User: The target is a transcription regulator protein from Pseudomonadota.

Target sequence: MIYPPADFSASPVKEHEGEEMLFVHCGEVEIAFAGQTVRLAAGDAVAFDARIPHRTRSVGEEPAQALVVVSAAPAGAQ

Starting antibody Fv, numbered sequentially along each chain: VH: QITLKESGPTLVKPTQTLTLTCTFSGFSLSDPGKQVSWIRQPPGKALEWLASIDFLDMKSYNPSLKSRLTVTKDTSKNQVVLTMTNMDPVDTATYYCARFDSFWFDYWGQGTLVTVSS VL: DIQMTQSPSSLSTSVGDRVTITCRASQDVSGELAWYQQKPGKAPKLLIYDASSLQSGVASRFSGSGSGTDFTFTISSLQPEDVATYFCQQTRNFPWTFGQGTKLEIK

Predicted structure:
């Protein structure tokens, strides 16, 4: 479980090998990929190539909680 | 010791296609998180982002110009190529290539002035 | 598209003065904002990334602040070598867009 901060400047930019899945347990989040920002509500999930620089913040006044799973497999759209 | 340099014609006629090459050193477009972008600056005006290509060969274009732009790379030569079709005098500008690292442009080329006139 | 508007468009002040330049985004950019310096005839140089983080090798008299839509760039004590145009850039959404610039001169 992660508890994203409300401001991207407080969320370190991450990049690492593998694929990442983020599932929003409660609240809402945004994931920034520079040039594209994806908003997720509770119950939503996203998967992406973790080598792409990314960072996450909470949106709105309620705290957000998200589950992050990282797999060792390279990003593949197969 | 990261450097980028733009090369190509400095004068083109209206309706012609412009081809510019960015040659860079000190990094590779196989490096995670790296992109090379083309940005132009008309004389006395704001910078305008044109196109980018990243380490995954993903391409992005300014929507206002997308039909006229093509960006490609040759990772083994450390080159990125911009093609812009149907040039018009309003496209007269200094064209830069720049490295985008994660969320900002950290290194820029010196720029090349391209003049479009009869 | 996210429009970036800077104020003032030009500024003339004295060595040693504090300089403040503002940048406003038409939509929330959350802090995904950079500041660049461009000297006449030269390529832009990154000074501030992530709204407030100082790029390596950049003098400590430069600083940035803000989040959301309103951002401020500050030179704490203007030096002669700081004569340049300064502009902001957002990286939140394509197309990436730049402020129109602020031309800084010394009286």
């Amino acid at each position: 479980m992660i508890y994203p901060p409300a401001d991207f400047s407080a969320s370190p930019v991450k990049e690492h090998e593998g694929e990442e899945m983020l599932f929003v347990h409660c609240g809402e989040v945004e994931i920034a990929f520079a040039g594209q920002t994806v908003r997720l509500a509770a119950g939503d999930a996203v998967a992406f190539d973790a080598r792409i620089p990314h960072r996450t913040r909470s949106v709105g006044e309620e705290p957000a909680q998200a589950l992050v799973v990282v797999s060792a497999a390279p990003a593949g759209a197969q | 010791q990261i450097t980028l340099k733009e090369s190509g014609p400095t004068l083109v006629k209206p309706t012609q296609t412009l081809t510019l090459t960015c040659t860079f050193s000190g990094f590779s477009l196989s490096d995670p998180g790296k992109q090379v972008s083309w940005i132009r600056q008309p004389p006395g005006k704001a910078l305008e982002w044109l196109a980018s290509i990243d380490f995954l060969d993903m391409k992005s274009y300014n929507p206002s110009l997308k039909s006229r732009l093509t960006v490609t790379k040759d990772t083994s030569k450390n080159q990125v190529v911009l093609t812009m079709t149907n040039m018009d005098p309003v496209d007269t500008a200094t064209y830069y290539c720049a490295r985008f690292d994660s969320f900002w442009f950290d290194y820029w080329g010196q720029g090349t002035l391209v003049t479009v006139s009869s | 598209d996210i429009q970036m508007t800077q104020s003032p468009s030009s500024l003339s002040t004295s060595v040693g003065d504090r300089v403040t330049i503002t940048c406003r985004a038409s939509q929330d950019v959350s802090g995904e904002l950079a500041w660049y310096q461009q000297k006449p005839g030269k390529a832009p140089k990154l000074l501030i990334y992530d709204a407030s983080s100082l790029q390596s090798g950049v003098a400590s008299r430069f600083s940035g602040s803000g989040s959301g839509t309103d951002f401020t760039f500050t030179i704490s004590s203007l030096q002669p070598e700081d004569v340049a145009t300064y502009f902001c850039q957002q990286t939140r959404n394509f197309p990436w867009t730049f402020g129109q610039g602020t031309k800084l001169e010394i009286k």

Expert: All structures and binding outcomes here are computed predictions, not measurements.

User: VL Asp50 forms a salt bridge with target Arg55, and VL Arg92 forms one with target Glu30 while lying near Arg57. Can a candidate with VL Asp50Glu and Arg92Lys out-bind the start?

Expert: No, it is predicted to fall short, so the start remains the parent sequence. No reliable pose emerges. Both charges are preserved, so side-chain length or shape may matter.

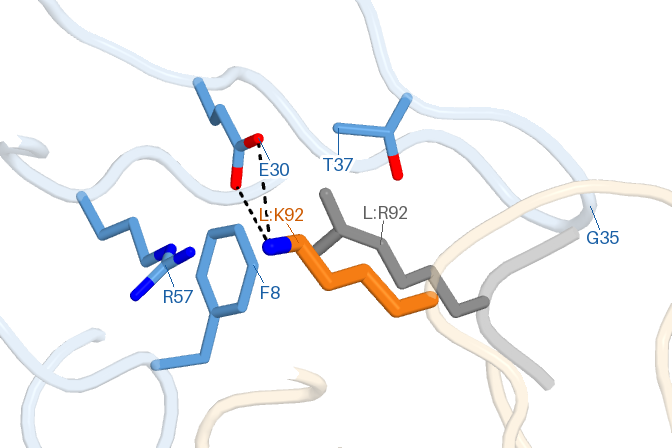
VL Arg92Lys near target Glu30 and Arg57, with the old side chain gray, the new orange and target residues blue. These views use one predicted model apiece and draw its polar contacts as dashes; the discussion ignores those that don't recur across predictions.

User: Assess VH Gly33Gln with VL Ser30Asn and Arg92Tyr. The glycine grazes target Glu15, Arg51 and Pro53, the serine contacts target Phe8 and Arg57, and the arginine pairs with target Glu30.

Expert: Affinity is expected to drop. The model cannot place this candidate confidently, leaving the cause open.

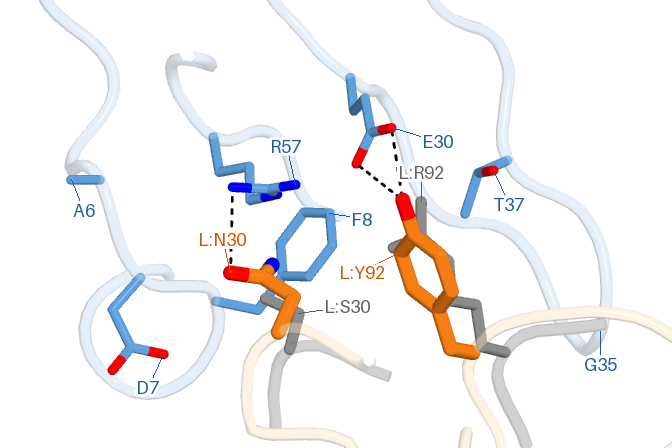
VL Arg92Tyr and Ser30Asn near target Phe8, Glu30 and Arg57.

User: How do VH Phe55Leu, VL Glu32Val and VL Asn93His alter recognition? The old residues respectively meet target Arg51 and Ile52, rest on Phe8, and brush Gly35 and Thr37.

Expert: Predicted recognition worsens, with no dependable structure to show why.

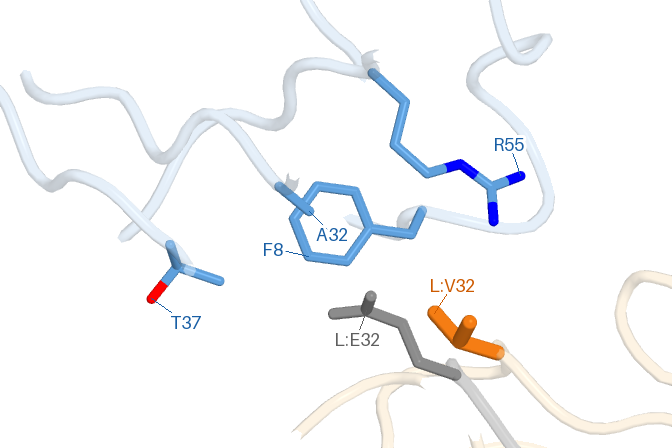
VL Glu32Val near target Phe8 and Arg55.

User: VH Phe100 rests on target Ala34, which VH Ser102 also skims. Can VH Phe100Leu with Ser102Phe out-bind the parent sequence?

Expert: No, it falls short in the prediction. Moving the ring along CDR-H3 may spoil the fit, but the pose is uncertain.

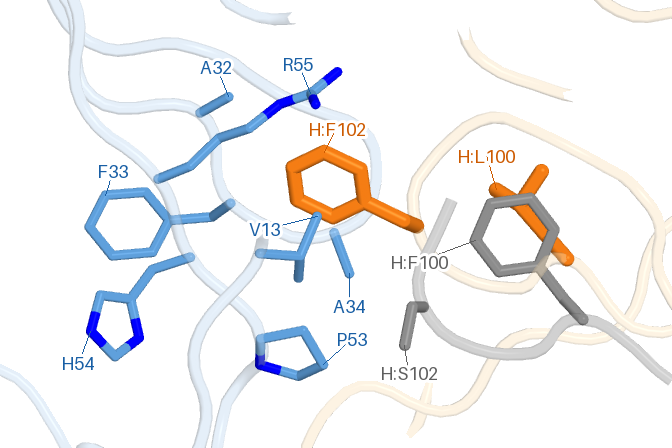
VH Ser102Phe and Phe100Leu near target Val13, Ala34 and Pro53.

User: Assess VH Gly33Ala, VH Phe103Tyr and VL Ser30Asn. The phenylalanine lies against target Val13, Ala32, Phe33, Ala34 and Pro53, the glycine grazes that proline, and the serine hydrogen-bonds to target Arg57.

Expert: A loss of affinity is predicted. A hydroxyl may suit that nonpolar patch poorly, though no trustworthy pose supports this.

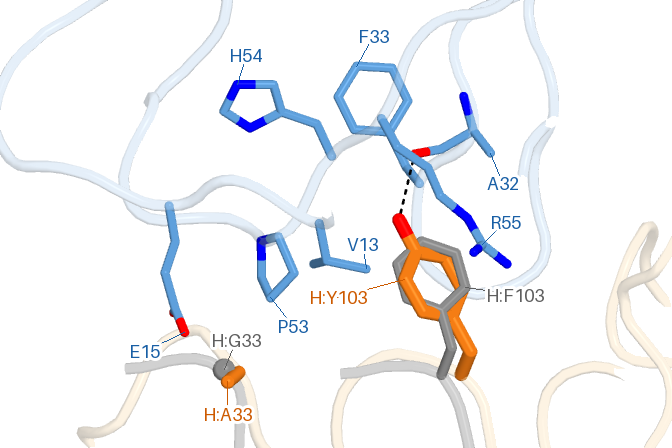
VH Phe103Tyr and Gly33Ala near target Val13, Phe33 and Pro53.

User: VL Glu32 sits against target Phe8, while VL Arg92 pairs with target Glu30 close to Arg57. How do VL Glu32Leu and Arg92Tyr alter recognition?

Expert: Predicted recognition improves greatly, and this becomes the parent sequence. VL Leu32 packs against target Phe8 and Arg55. VL Tyr92 meets target Phe8 and Thr37 and hydrogen-bonds to Glu30. Nearby, VL Ser67 gains a hydrogen bond to target Asp7.

Together the swaps probably give target Phe8 less polar neighbours and ease repulsion with Arg57. The tyrosine also appears in an earlier losing candidate, so it cannot take sole credit.

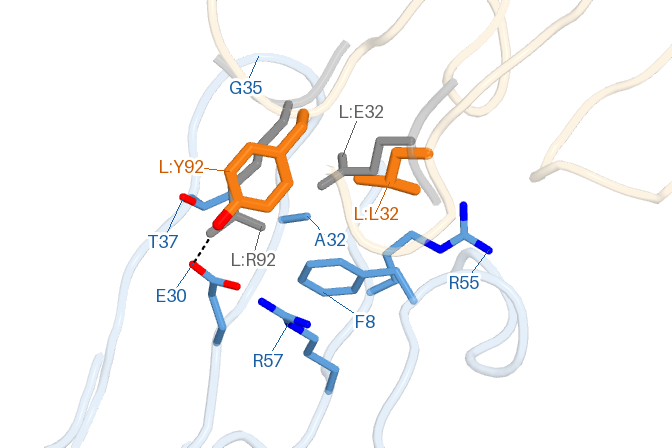
VL Arg92Tyr and Glu32Leu near target Phe8, Glu30 and Arg55.

User: VH Phe55 covers target Arg51 and Ile52, and VL Phe94 covers target Gly35 and Gln36. Can VH Phe55Val with VL Phe94Leu out-bind the new parent sequence?

Expert: No, modelled binding is weaker. VH Val55 makes no lasting contact, and VL Leu94 holds target Gly35 but loses Gln36. The smaller side chains probably lack reach.

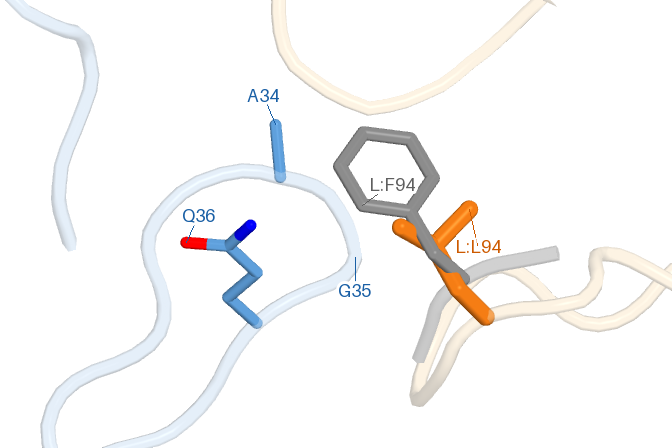
VL Phe94Leu near target Gly35 and Gln36.

User: Assess VL Tyr92Lys, Asn93Ser and Phe94Ser. The tyrosine contacts target Phe8, Glu30 and Thr37, while the other two meet target Gly35 and Gln36, the asparagine only lightly.

Expert: This candidate is expected to lose affinity. VL Lys92 forms a salt bridge with target Glu30 but leaves Phe8, and both serines merely graze target Gly35. Charge pairing apparently cannot replace the aromatic packing.

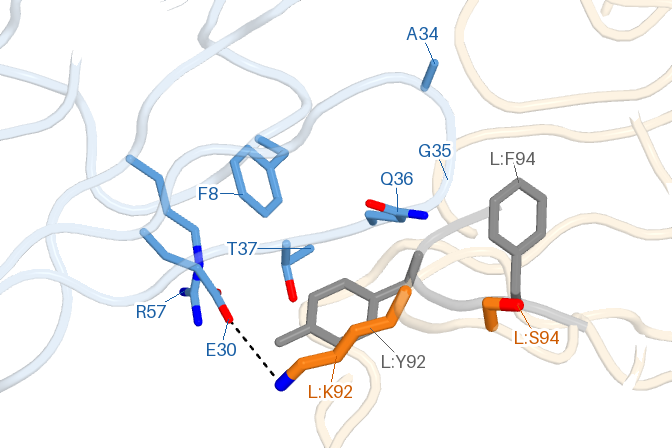
VL Tyr92Lys and Phe94Ser near target Phe8, Glu30 and Gly35.

User: How do VH Gln35Gly, VH Ser102Gly and VL Trp96Phe alter recognition? The glutamine has no stable contact, the serine brushes target Val13, and the tryptophan covers target Ala34 and Gly35.

Expert: Computed recognition worsens. VL Phe96 keeps the same partners and VH Gly102 skims target Ala34 and Pro53, so contacts explain little. The glycines might loosen their loops.

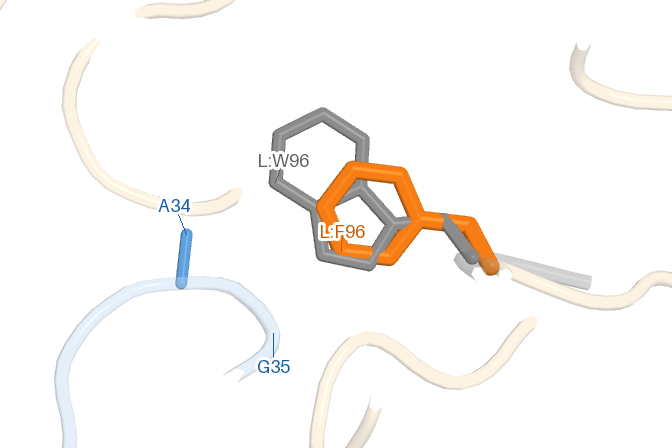
VL Trp96Phe near target Ala34 and Gly35.

User: VH Phe103 fills the patch around target Phe33, VL Asp28 pairs with target Arg57, and VL Phe94 holds target Gly35. Can VH Phe103Ile with VL Asp28Gly and Phe94His beat the parent sequence?

Expert: No, it is predicted to fall far short, with no settled pose. Losing both aromatic bulk and a salt bridge is a plausible cause.

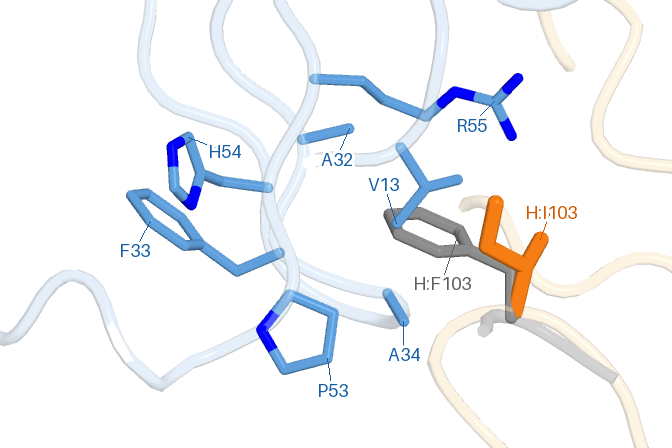
VH Phe103Ile laid onto the parent sequence's pose, near target Val13, Phe33 and Pro53.

User: Assess VH Phe55Asp with VL Trp96Gln. The first ring contacts target Arg51 and Ile52, the second target Ala34 and Gly35.

Expert: Expected affinity falls sharply, and no convincing placement emerges. These surfaces may need nonpolar packing more than polar partners.

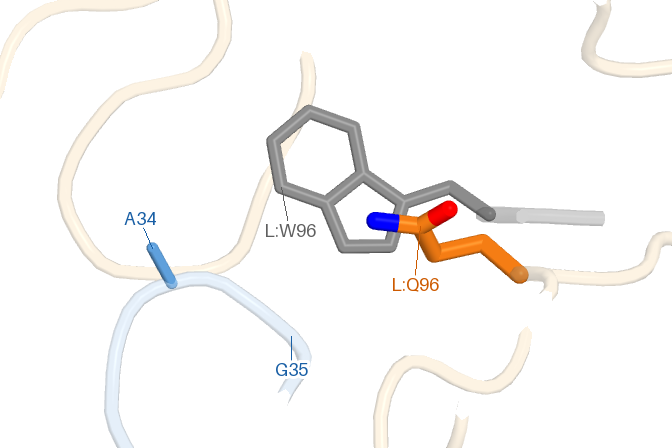
VL Trp96Gln near target Ala34 and Gly35.

User: VH Ser60 has no persistent contact, and VH Phe100 touches target Ala34. How do VH Ser60Phe and Phe100Ile alter recognition?

Expert: Predicted recognition is about unchanged, so the parent sequence stays. VH Phe60 brushes target Gln36, VH Ile100 loses contact, and VH Ser102 settles against target Pro53. The lost packing may be minor or compensated.

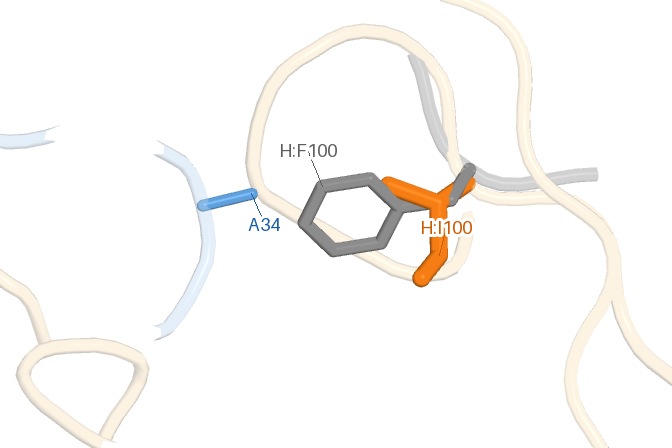
VH Phe100Ile near target Ala34.

User: Can VH Leu56Tyr with VL Asp50Glu and Trp96Ser out-bind the parent sequence? The leucine touches target Ile52, the aspartate target Ser9 and Arg55, and the tryptophan target Ala34 and Gly35.

Expert: No, computed binding is far weaker. Serine may leave target Ala34 and Gly35 uncovered, but the pose is unresolved and any of the swaps could contribute.

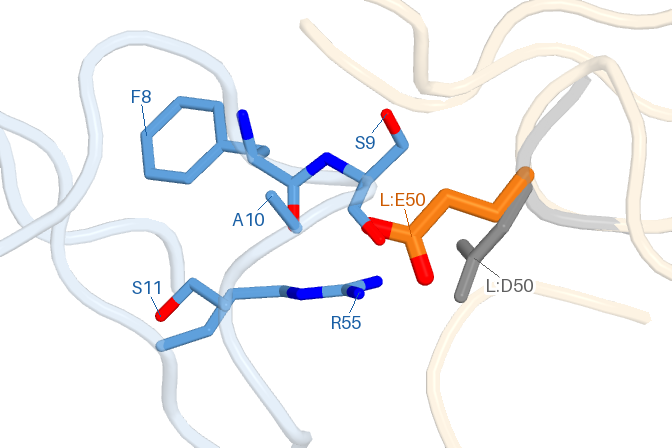
VL Asp50Glu laid onto the parent sequence's pose, near target Ser9 and Arg55.

User: Assess VH Ser60Phe with VL Ser30Tyr and Trp96Phe. VH Ser60 lacks a steady partner, VL Ser30 hydrogen-bonds to target Asp7, Phe8 and Arg57, and VL Trp96 covers target Ala34 and Gly35.

Expert: It is predicted to gain affinity, and all three swaps enter the parent sequence. VL Tyr30 lies against target Phe8 and Arg57, with backbone hydrogen bonds to Phe8 and Ser9. VL Phe96 preserves the packing, and VH Phe60 grazes target Gln36.

The gain comes although VL Asp28 loses its salt bridge and VL Ser67 its hydrogen bond. The tyrosine is a plausible contributor, since the other swaps appear earlier without a gain, but it is not tested alone.

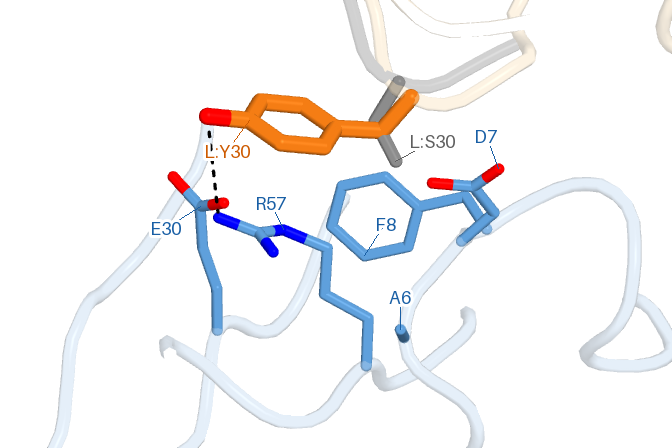
VL Ser30Tyr near target Asp7, Phe8 and Arg57.

User: How do VH Leu56Asn, Ser102Ile and Phe103Tyr alter recognition? The leucine rests on target Ile52, and the phenylalanine fills the patch around target Phe33 and Pro53, which the serine skirts.

Expert: Modelled recognition worsens greatly. VH Ile102 packs against target Val13 and Pro53, but VH Asn56 only brushes target Asp49 and Ile52. VH Tyr103 hydrogen-bonds to the target Ala32 backbone and loses Phe33 and Pro53. The lost packing probably outweighs the additions.

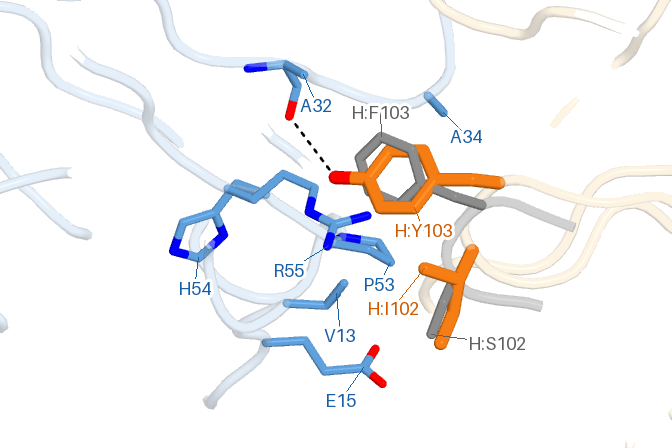
VH Phe103Tyr and Ser102Ile near target Val13, Ala32 and Pro53.

User: VH Pro32 touches target Arg51, VL Tyr30 target Phe8, Ser9 and Arg57, and VL Phe96 target Ala34 and Gly35. Can VH Pro32Tyr with VL Tyr30Val and Phe96Ser bind better?

Expert: No, it falls far short in the model. VH Tyr32 adds a hydrogen bond to target Glu17, but VL Val30 loses target Ser9 and VL Ser96 disengages. VL Thr91 and Phe94 lose their backbone bonds to target Gly35, suggesting that a ring at VL 96 braces the loop.

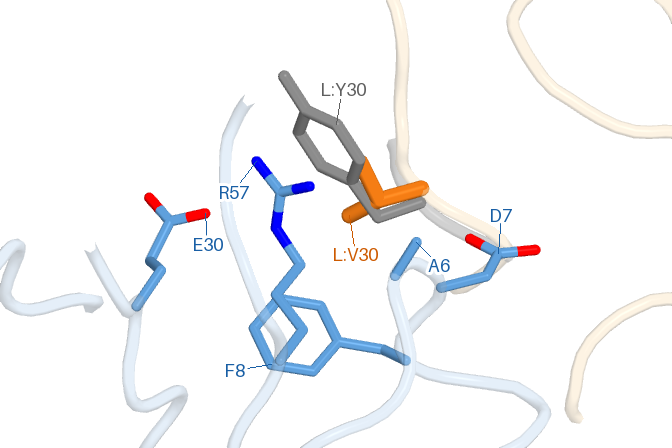
VL Tyr30Val near target Phe8 and Arg57.

User: Assess VH Pro32Phe, VH Phe55Glu and VL Tyr92Ile. Both old VH residues contact target Arg51, and the tyrosine hydrogen-bonds to target Glu30.

Expert: A large affinity loss is predicted. VH Phe32 additionally reaches target His16 and Glu17, but VH Glu55 hardly meets target Arg51. VL Ile92 keeps target Phe8 and Thr37 but loses Glu30. Those losses probably dominate.

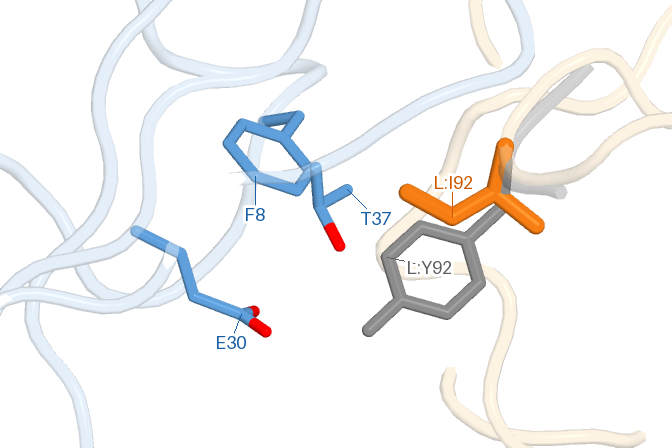
VL Tyr92Ile near target Phe8, Glu30 and Thr37.

User: How do VH Phe55Trp, VH Phe60Tyr and VL Asn93Asp alter recognition? The old residues respectively cover target Arg51 and Ile52, graze Gln36, and graze Gly35.

Expert: Predicted recognition is much worse. VH Trp55 adds target Pro53 and the others keep their light touches, so the contacts do not explain it.

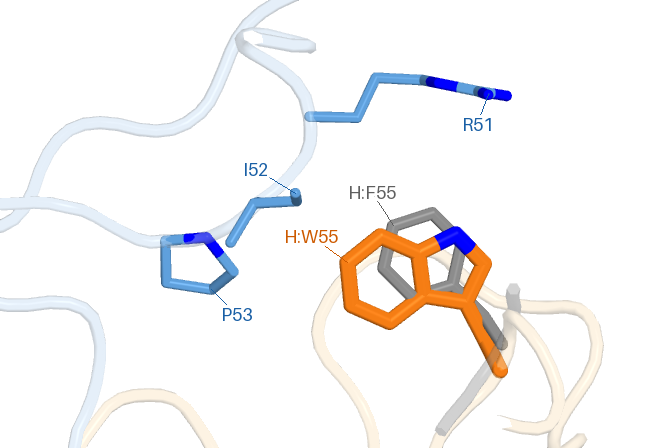
VH Phe55Trp near target Arg51, Ile52 and Pro53.

User: Which candidate ranks best overall?

Expert: The one carrying VH Ser60Phe and VL Ser30Tyr, Glu32Leu, Arg92Tyr and Trp96Phe. Its predicted binding is far better than the start's, with moderate confidence in the interface.

Its sequence: VH: QITLKESGPTLVKPTQTLTLTCTFSGFSLSDPGKQVSWIRQPPGKALEWLASIDFLDMKFYNPSLKSRLTVTKDTSKNQVVLTMTNMDPVDTATYYCARFDSFWFDYWGQGTLVTVSS VL: DIQMTQSPSSLSTSVGDRVTITCRASQDVYGLLAWYQQKPGKAPKLLIYDASSLQSGVASRFSGSGSGTDFTFTISSLQPEDVATYFCQQTYNFPFTFGQGTKLEIK

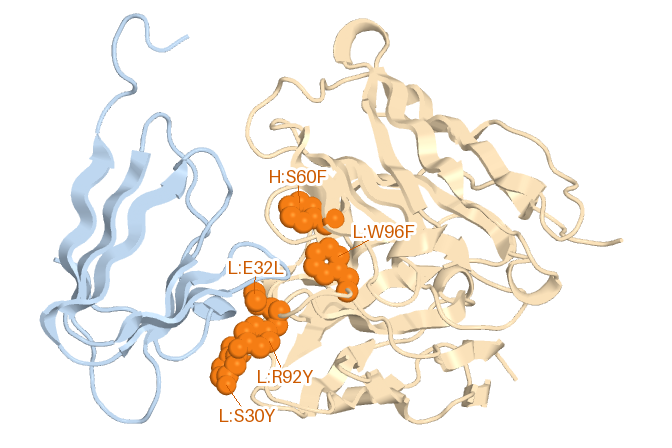
The final complex, with the target pale blue, the binder pale orange and side chains that differ from the start as orange spheres.

User: What does this target want from a binder?

Expert: The predictions favor nonpolar and aromatic packing around target Phe8, from VL Tyr30, Leu32 and Tyr92, the last also hydrogen-bonding to target Glu30. At target Ala34 and Gly35, they favor rings at VL 94 and 96, alongside backbone bonds from VL 91 and 94. They also favor keeping VH Phe103 on the patch around target Phe33, VH Phe55 and Leu56 against target Ile52, and VL Asp50 paired with target Arg55.

Candidates that trade these rings for small or charged residues fare poorly, even beside an opposite charge. So do those with the seemingly mild VH Phe103Tyr, VH Phe55Trp or VL Asp50Glu. Because the swaps come in groups, each single-position preference remains an inference.